A methionine, its flexible, sulfur-bearing side chain set between an aspartate and an alanine, marks one of the strands of the target, a DUF4440 domain-containing protein. The designs here are helical minibinders of 75 residues.

Target sequence: MASVEQELLALERQFWTGGSKFYQENVDESCLIVFNRDMAGVMSNKDIAATVKNGNRWKDLEIKLKGLVTPSEDTTILSYEARATRESGGRYAALVSTGYAKRDGRWKMVFHQQTPLA

Starting design: SETEEFVRKLPTLVLRSVARVAVRELNKNPGMPEKEAQRAVRRIWEDTPPGMKIEDDEFKRLVRKIRRFVRRVNA

Folding the sequences together gives this model.
């Protein structure tokens, strides 16, 4: 039994460790990205996928769901706390919000933002 | 500003983000040796939120471009 919550969390885990092929298949035609004042804006599927080439960028990923809203049957927004280890060994933590739109029966990422935690 | 004009010429949000931070860091020591600059920019790159990777040759070209800019504005 896979709820929308479980389905989207599985996608989120794969976005953290996956490569360009996973991004190409699961990001919409374009996606609003917000990481910081220098890295915010709309990026195309192609440009986003190019940023993650080989995958496996994060280790020891832990996700704790904070909430989920469904503005329509084809739109879901979720938020969670993520904790992970960079390839370089440093720890990272952030509050994450991701928006999905349903396209031809599949969820595609249309929005993603991270708020780094201290 | 000269920094904003410089970074606007870079093709992606990721490259502009890294370059902006790198210019600030390298301006602390404009005469920094190239290998030291490479290490500093590598740390900035590795700290990007997506954890992105870059080919070594592309990375070295980026560092040289940033270094050239920093040295020019501090001449």
């Amino acid at each position: 039994m896979a709820s929308v919550e479980q389905e989207l969390l599985a996608l989120e885990r794969q976005f953290w460790t996956g490569g360009s092929k996973f991004y190409q298949e699961n990001v919409d035609e374009s996606c609003l990205i917000v990481f910081n004042r220098d890295m915010a804006g709309v990026m195309s599927n192609k440009d986003i996928a190019a940023t993650v080439k080989n995958g496996n960028r994060w280790k020891d990923l832990e996700i704790k769901l904070k909430g989920l809203v469904t503005p329509s049957e084809d739109t879901t927004i979720l938020s969670y706390e993520a904790r992970a280890t960079r390839e370089s060994g440093g720890r990272y933590a952030a509050l994450v919000s991701t928006g999905y739109a349903k396209r031809d029966g599949r969820w595609k990422m249309v929005f993603h933002q991270q708020t780094p935690l201290a | 500003s000269e920094t904003e004009e410089f970074v606007r010429k870079l093709p992606t949000l990721v490259l502009r983000s890294v370059a902006r931070v790198a210019v600030r860091e390298l301006n602390k020591n404009p005469g920094m040796p190239e290998k030291e600059a490479q290490r500093a920019v590598r740390r900035i790159w590795e700290d990007t939120p997506p954890g992105m990777k870059i080919e070594d040759d592309e990375f070295k070209r980026l560092v040289r471009k940033i270094r050239r800019f920093v040295r020019r504005v501090n001449a």

All structures and changes in binding come from computational prediction, and none has been observed in an experiment. Each variant is made from the best design so far and compared with it, and swaps always refer to the binder. The starting design has no reliably predicted placement on the target, so its contacts are unknown.

With S17R+R24Q, predicted affinity decreases. Both swaps lie in the binder's second helix, where a small hydroxyl gives way to a long cation and an arginine becomes neutral. The variant is placed no more reliably than the start, so contacts cannot explain the drop.

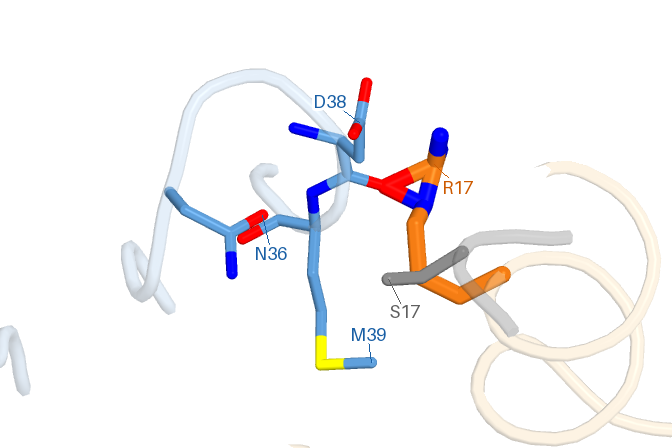
S17R near target residues Asn36, Asp38 and Met39, with the old side chain in gray, the new one in orange and the target's residues in blue. Only one of the repeated predictions is pictured each time, with dashes for its possible hydrogen bonds; the text follows the consensus of the predictions, so the two can differ.

P49F scores below the starting design. In the loop after the binder's third helix, phenylalanine adds aromatic bulk and frees a backbone that proline holds rigid. Whether the ring finds a partner on the target is unclear.

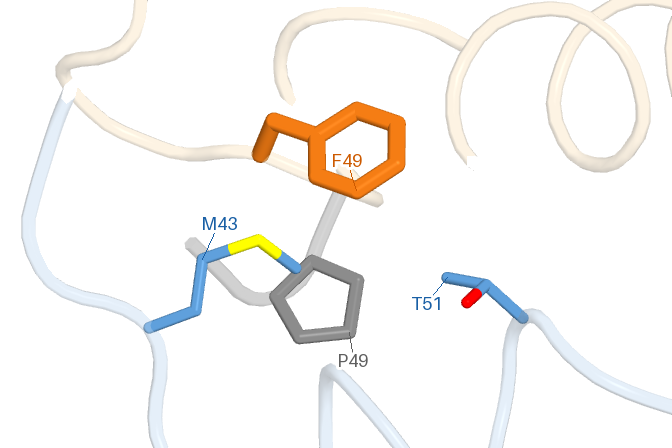
P49F with target residues Met43 and Thr51, the old binder overlaid on the new pose.

V14Q+E46Y is expected to be a weaker binder. It replaces a compact hydrophobic side chain in the second helix with an amide, and an acid in the third with an aromatic ring. Docking stays uncertain, and neither swap can be singled out.

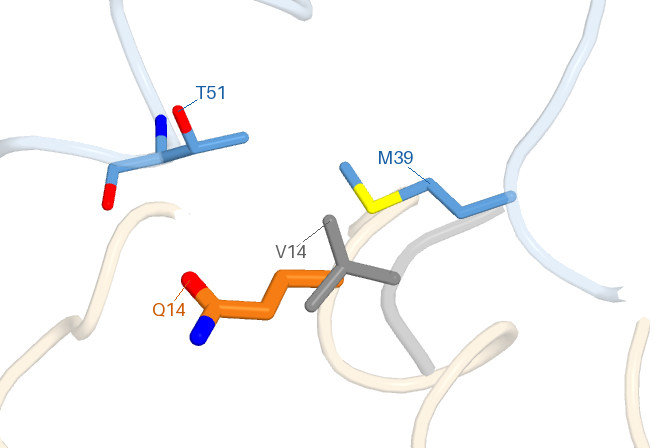
V14Q beside target residues Met39 and Thr51.

For R24Y+E58D, predicted affinity falls. The second helix trades a positive charge for tyrosine, while the fourth keeps its negative charge on a shorter side chain. Aspartate generally suits helices less well than glutamate, a possible cost unrelated to any contact.

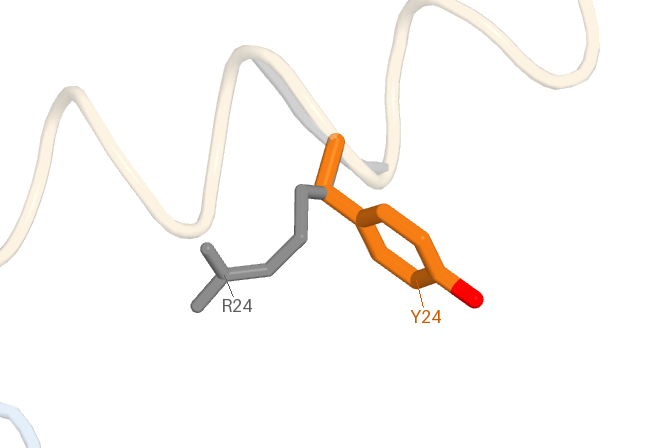
R24Y with the old binder overlaid on the new pose and no target residue near enough to draw.

P49R also scores below the start. The binder's loop receives a long, positively charged side chain in place of a compact ring, but there is no dependable model of what it touches.

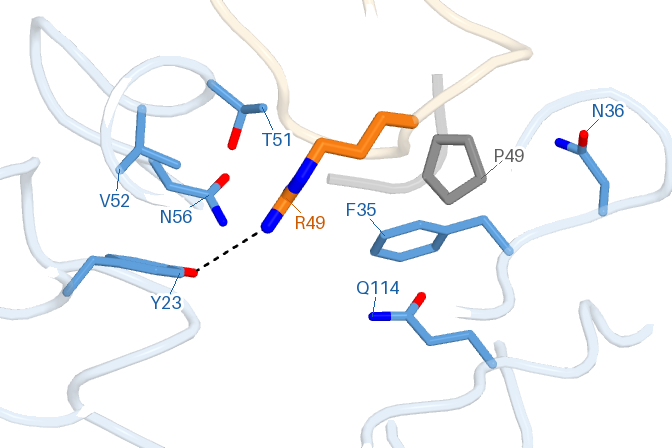
P49R among target residues Tyr23, Phe35, Asn36, Thr51, Val52, Asn56 and Gln114.

R20H+P49H lowers predicted affinity. Histidine, mostly uncharged at neutral pH, replaces both an arginine in the second helix and the loop proline. With the binding mode unresolved, the cause could lie at either position.

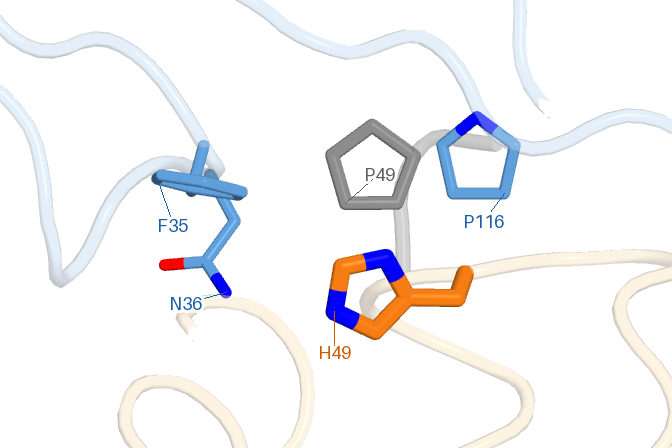
P49H with target residues Phe35, Asn36 and Pro116, the old binder superimposed on the new pose.

E46S+P49R is predicted to bind more weakly than the start. Removing an acid from the third helix and adding arginine to the loop makes this stretch more positive. P49R is unfavorable alone, and the serine does not rescue it or settle the docking.

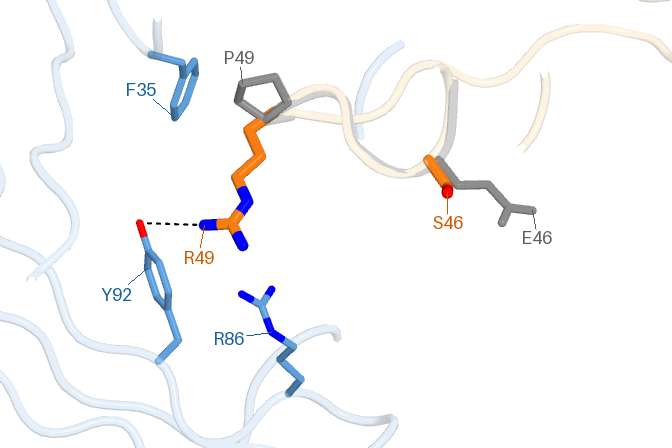
P49R and E46S with target residues Phe35, Arg86 and Tyr92, the old binder overlaid on the new pose.

Under E46L+T48E, predicted affinity decreases. The pair in effect moves a negative charge toward the end of the third helix, leaving a hydrophobic leucine behind. No trustworthy contacts account for the result.

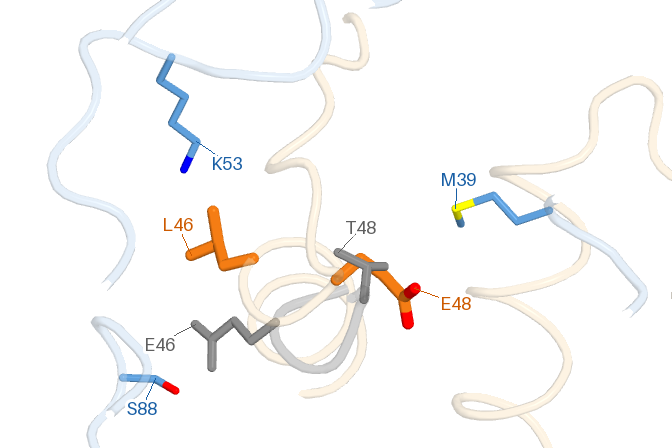
T48E and E46L near target residues Met39, Lys53 and Ser88.

L13I scores about level with the starting design, which remains the best design so far. This second-helix swap keeps size and hydrophobicity and only moves the branch closer to the backbone, which may be why so little changes. The placement is still doubtful.

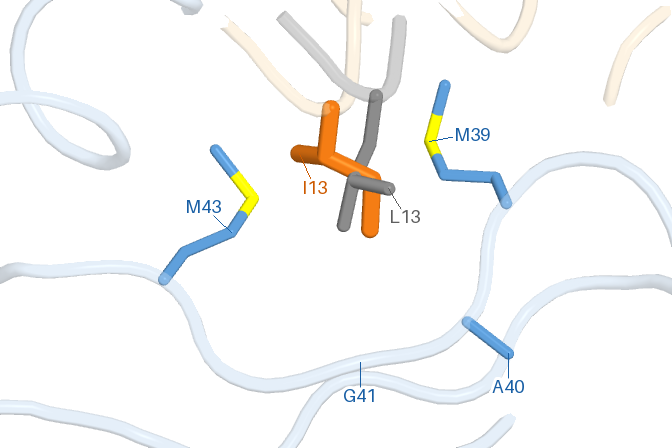
L13I alongside target residues Met39, Ala40, Gly41 and Met43.

V14N+R20H is expected to be a weaker binder. The second helix loses a hydrophobic side chain and a positive charge. Asparagine is a poor helix former, though the uncertain model cannot show whether that matters here.

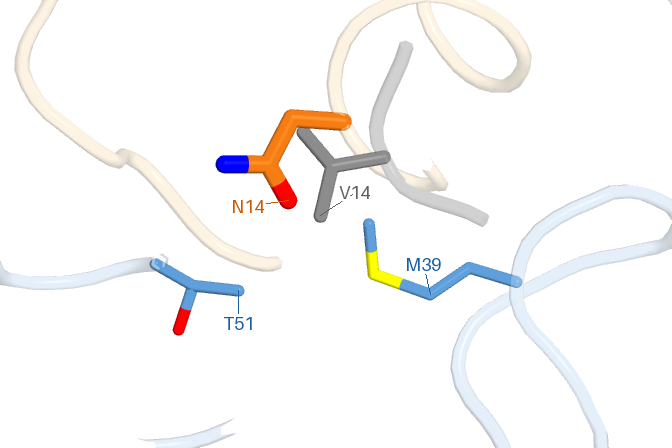
V14N next to target residues Met39 and Thr51.

S17N alone reduces predicted affinity. The position in the second helix stays polar and neutral, but an amide is bulkier than a hydroxyl and forms hydrogen bonds with different geometry. Its partners, if any, are unresolved.

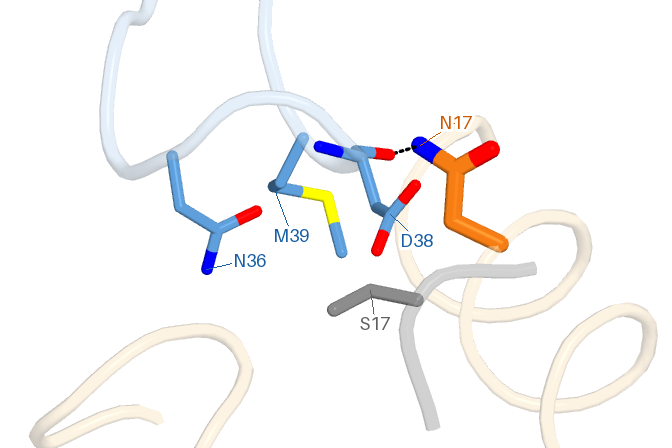
S17N near target residues Asn36, Asp38 and Met39.

S17D+R20M scores below the start. Gaining an acid and losing an arginine makes neighboring turns of the second helix less positive, without giving the binder a definite place on the target.

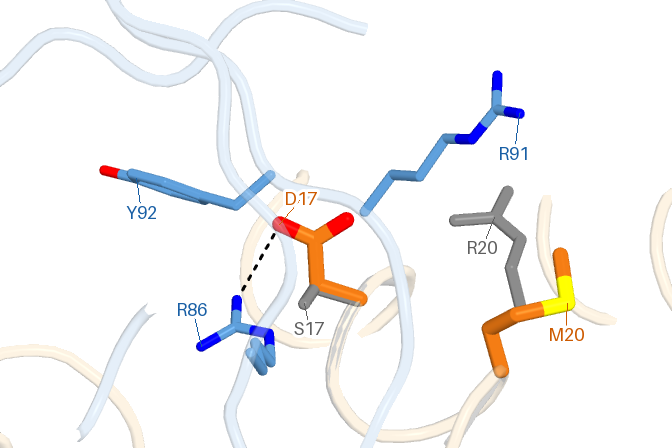
S17D and R20M with target residues Arg86, Arg91 and Tyr92, the old binder superimposed on the new pose.

With P49N, predicted affinity goes down. Asparagine is common in loops and much smaller than phenylalanine or arginine, so great bulk alone seems not to explain the losses at this position. No firm contacts offer another reason.

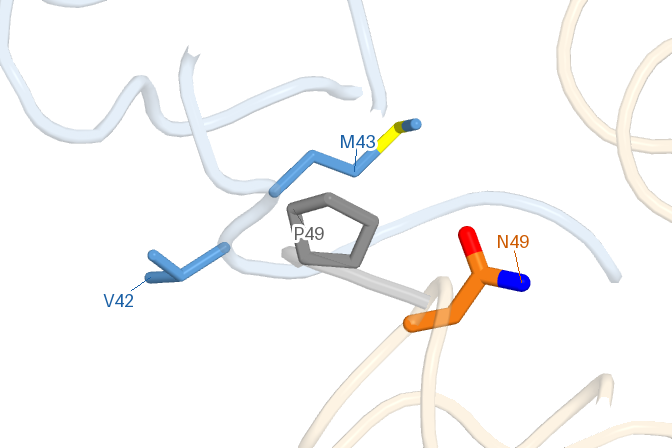
P49N with target residues Val42 and Met43, the old binder overlaid on the new pose.

S17K+R20K is predicted to be a weaker binder. It adds a positive charge to the second helix and exchanges one cation for another. Docking remains unclear, but variants with basic, acidic and neutral replacements for the binder's Ser17 have all lost ground, perhaps because each is larger than serine.

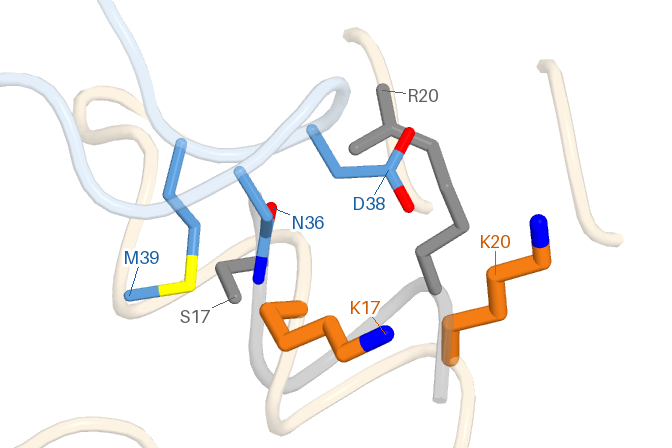
S17K and R20K near target residues Asn36, Asp38 and Met39.

V14T+D47N decreases predicted affinity. Both swaps roughly preserve shape: threonine puts a hydroxyl in place of a methyl in the second helix, and asparagine neutralizes an acid in the third. Either change in chemistry could matter, and there are no reliable contacts to decide between them.

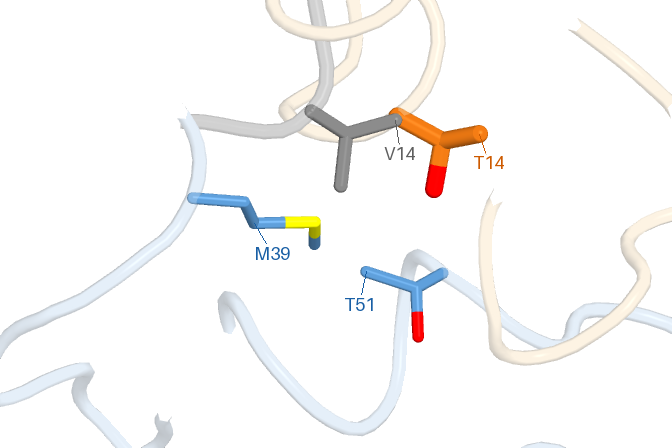
V14T beside target residues Met39 and Thr51.

S17N+P50R scores below the start, which is still the best design so far. The second proline of the binder's loop becomes a flexible cation, and the placement stays ambiguous. Since S17N is unfavorable by itself, the result says little about the arginine.

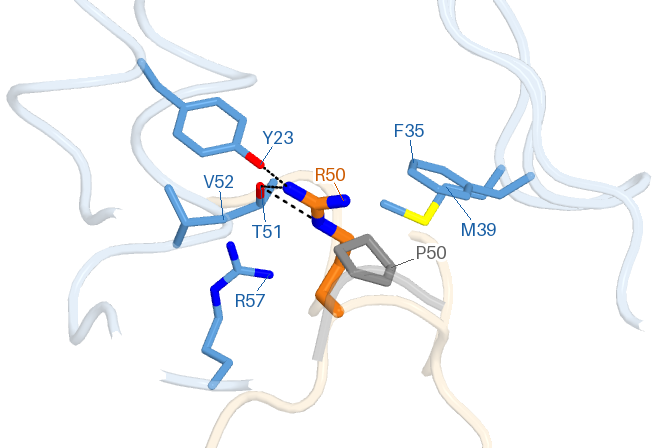
P50R among target residues Tyr23, Phe35, Met39, Thr51, Val52 and Arg57.

With V14P+K53E, predicted affinity increases, and the variant becomes the best design so far. The old valine and lysine had no dependable contacts, but the binder now docks in a defined way. Its Pro14, in the second helix, rests against the target's Met43, a nonpolar ring meeting a pliable nonpolar side chain.

The binder's Glu53, in the loop, forms a salt bridge with the target's Arg57 and hydrogen bonds to the backbone of the target's Lys53, Asn54 and Gly55. It also lies against the target's Val52, Lys53 and Arg57, and makes a backbone-to-backbone hydrogen bond with the target's Thr51. A carboxylate plausibly suits this target loop because it can accept hydrogen bonds from backbone amides and pair with arginine, which lysine cannot do. The swaps arrive together, however, so neither can be given the credit alone.

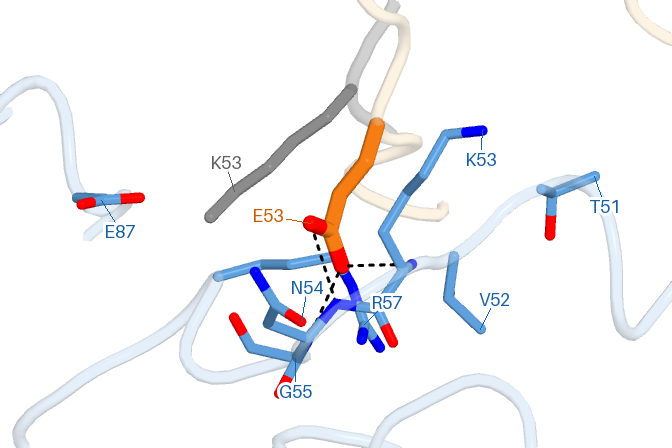
K53E among target residues Thr51, Val52, Lys53, Asn54, Gly55, Arg57 and Glu87.

P49A, added to V14P+K53E, raises predicted affinity by a large margin and is kept. In the binder's loop, Pro49 sits against the target's Phe35 and Tyr92, whereas Ala49 only grazes the target's Phe35 and Met39. The new residue's own contacts therefore do not explain the gain.

The changes around it are more telling. The backbone of the binder's Asp47 and Thr48 now hydrogen bonds to the target's Asn36. Thr48 gives up its contact with the target's Met39 and its backbone hydrogen bond to the target's Arg86, and leans on the target's Asp38, which the binder's Ser17 no longer packs against. A likely reading is that a small residue without proline's ring lets the end of the third helix settle against Asn36. Phenylalanine, arginine, histidine and asparagine also remove the ring, but all are larger than alanine. They were also tried without V14P+K53E, so size and background cannot be separated.

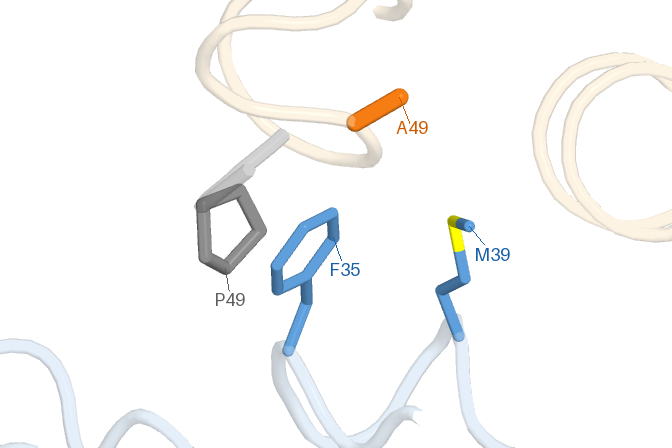
P49A with target residues Phe35 and Met39, the old binder superimposed on the new pose.

The best design overall is V14P+P49A+K53E. It is expected to be a far stronger binder than the start, and its interface is modelled with confidence.

Final design: SETEEFVRKLPTLPLRSVARVAVRELNKNPGMPEKEAQRAVRRIWEDTAPGMEIEDDEFKRLVRKIRRFVRRVNA

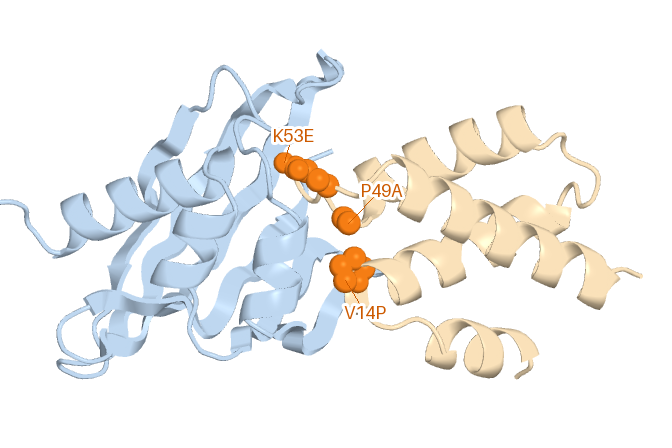
The whole final complex, with the target in pale blue, the binder in pale orange and the side chains that differ from the start as orange spheres.

For this target, the predictions favor nonpolar cover over its methionines and aromatic rings. The binder's Leu13, Pro14 and Met52 all touch the target's Met39 and Met43, with Leu13 extending over the target's Ala40 and Gly41 and Met52 reaching its Phe35 and Thr51. The binder's Pro50 lies against the target's Phe35, Trp58 and Tyr92, and its Val21 against the target's Asp38. Several of these roles rest on the final model alone, without a swap that tests them.

Polar contacts complete the site. A small hydroxyl at binder position 17 hydrogen bonds to the backbone of the target's Asp38. An acid at position 47 forms a salt bridge with the target's Arg86, while the binder's backbone bonds to that arginine at position 46, to the target's Asn36 at 47 and 48, and to the target's Arg57 at 51. At binder position 53, the final model has glutamate hydrogen bonding to the target's Thr51, Lys53 and Asn54 and resting against its Arg57, though the earlier salt bridge is no longer seen.

The clearest single preference is alanine over proline at binder position 49. The predictions disfavor the larger replacements tried there and anything tried in place of Ser17, and more tentatively a polar side chain at position 14 or loss of the acid at 47. These cautions come from variants with uncertain docking, many carrying a second swap, so they are less secure than the preference for alanine.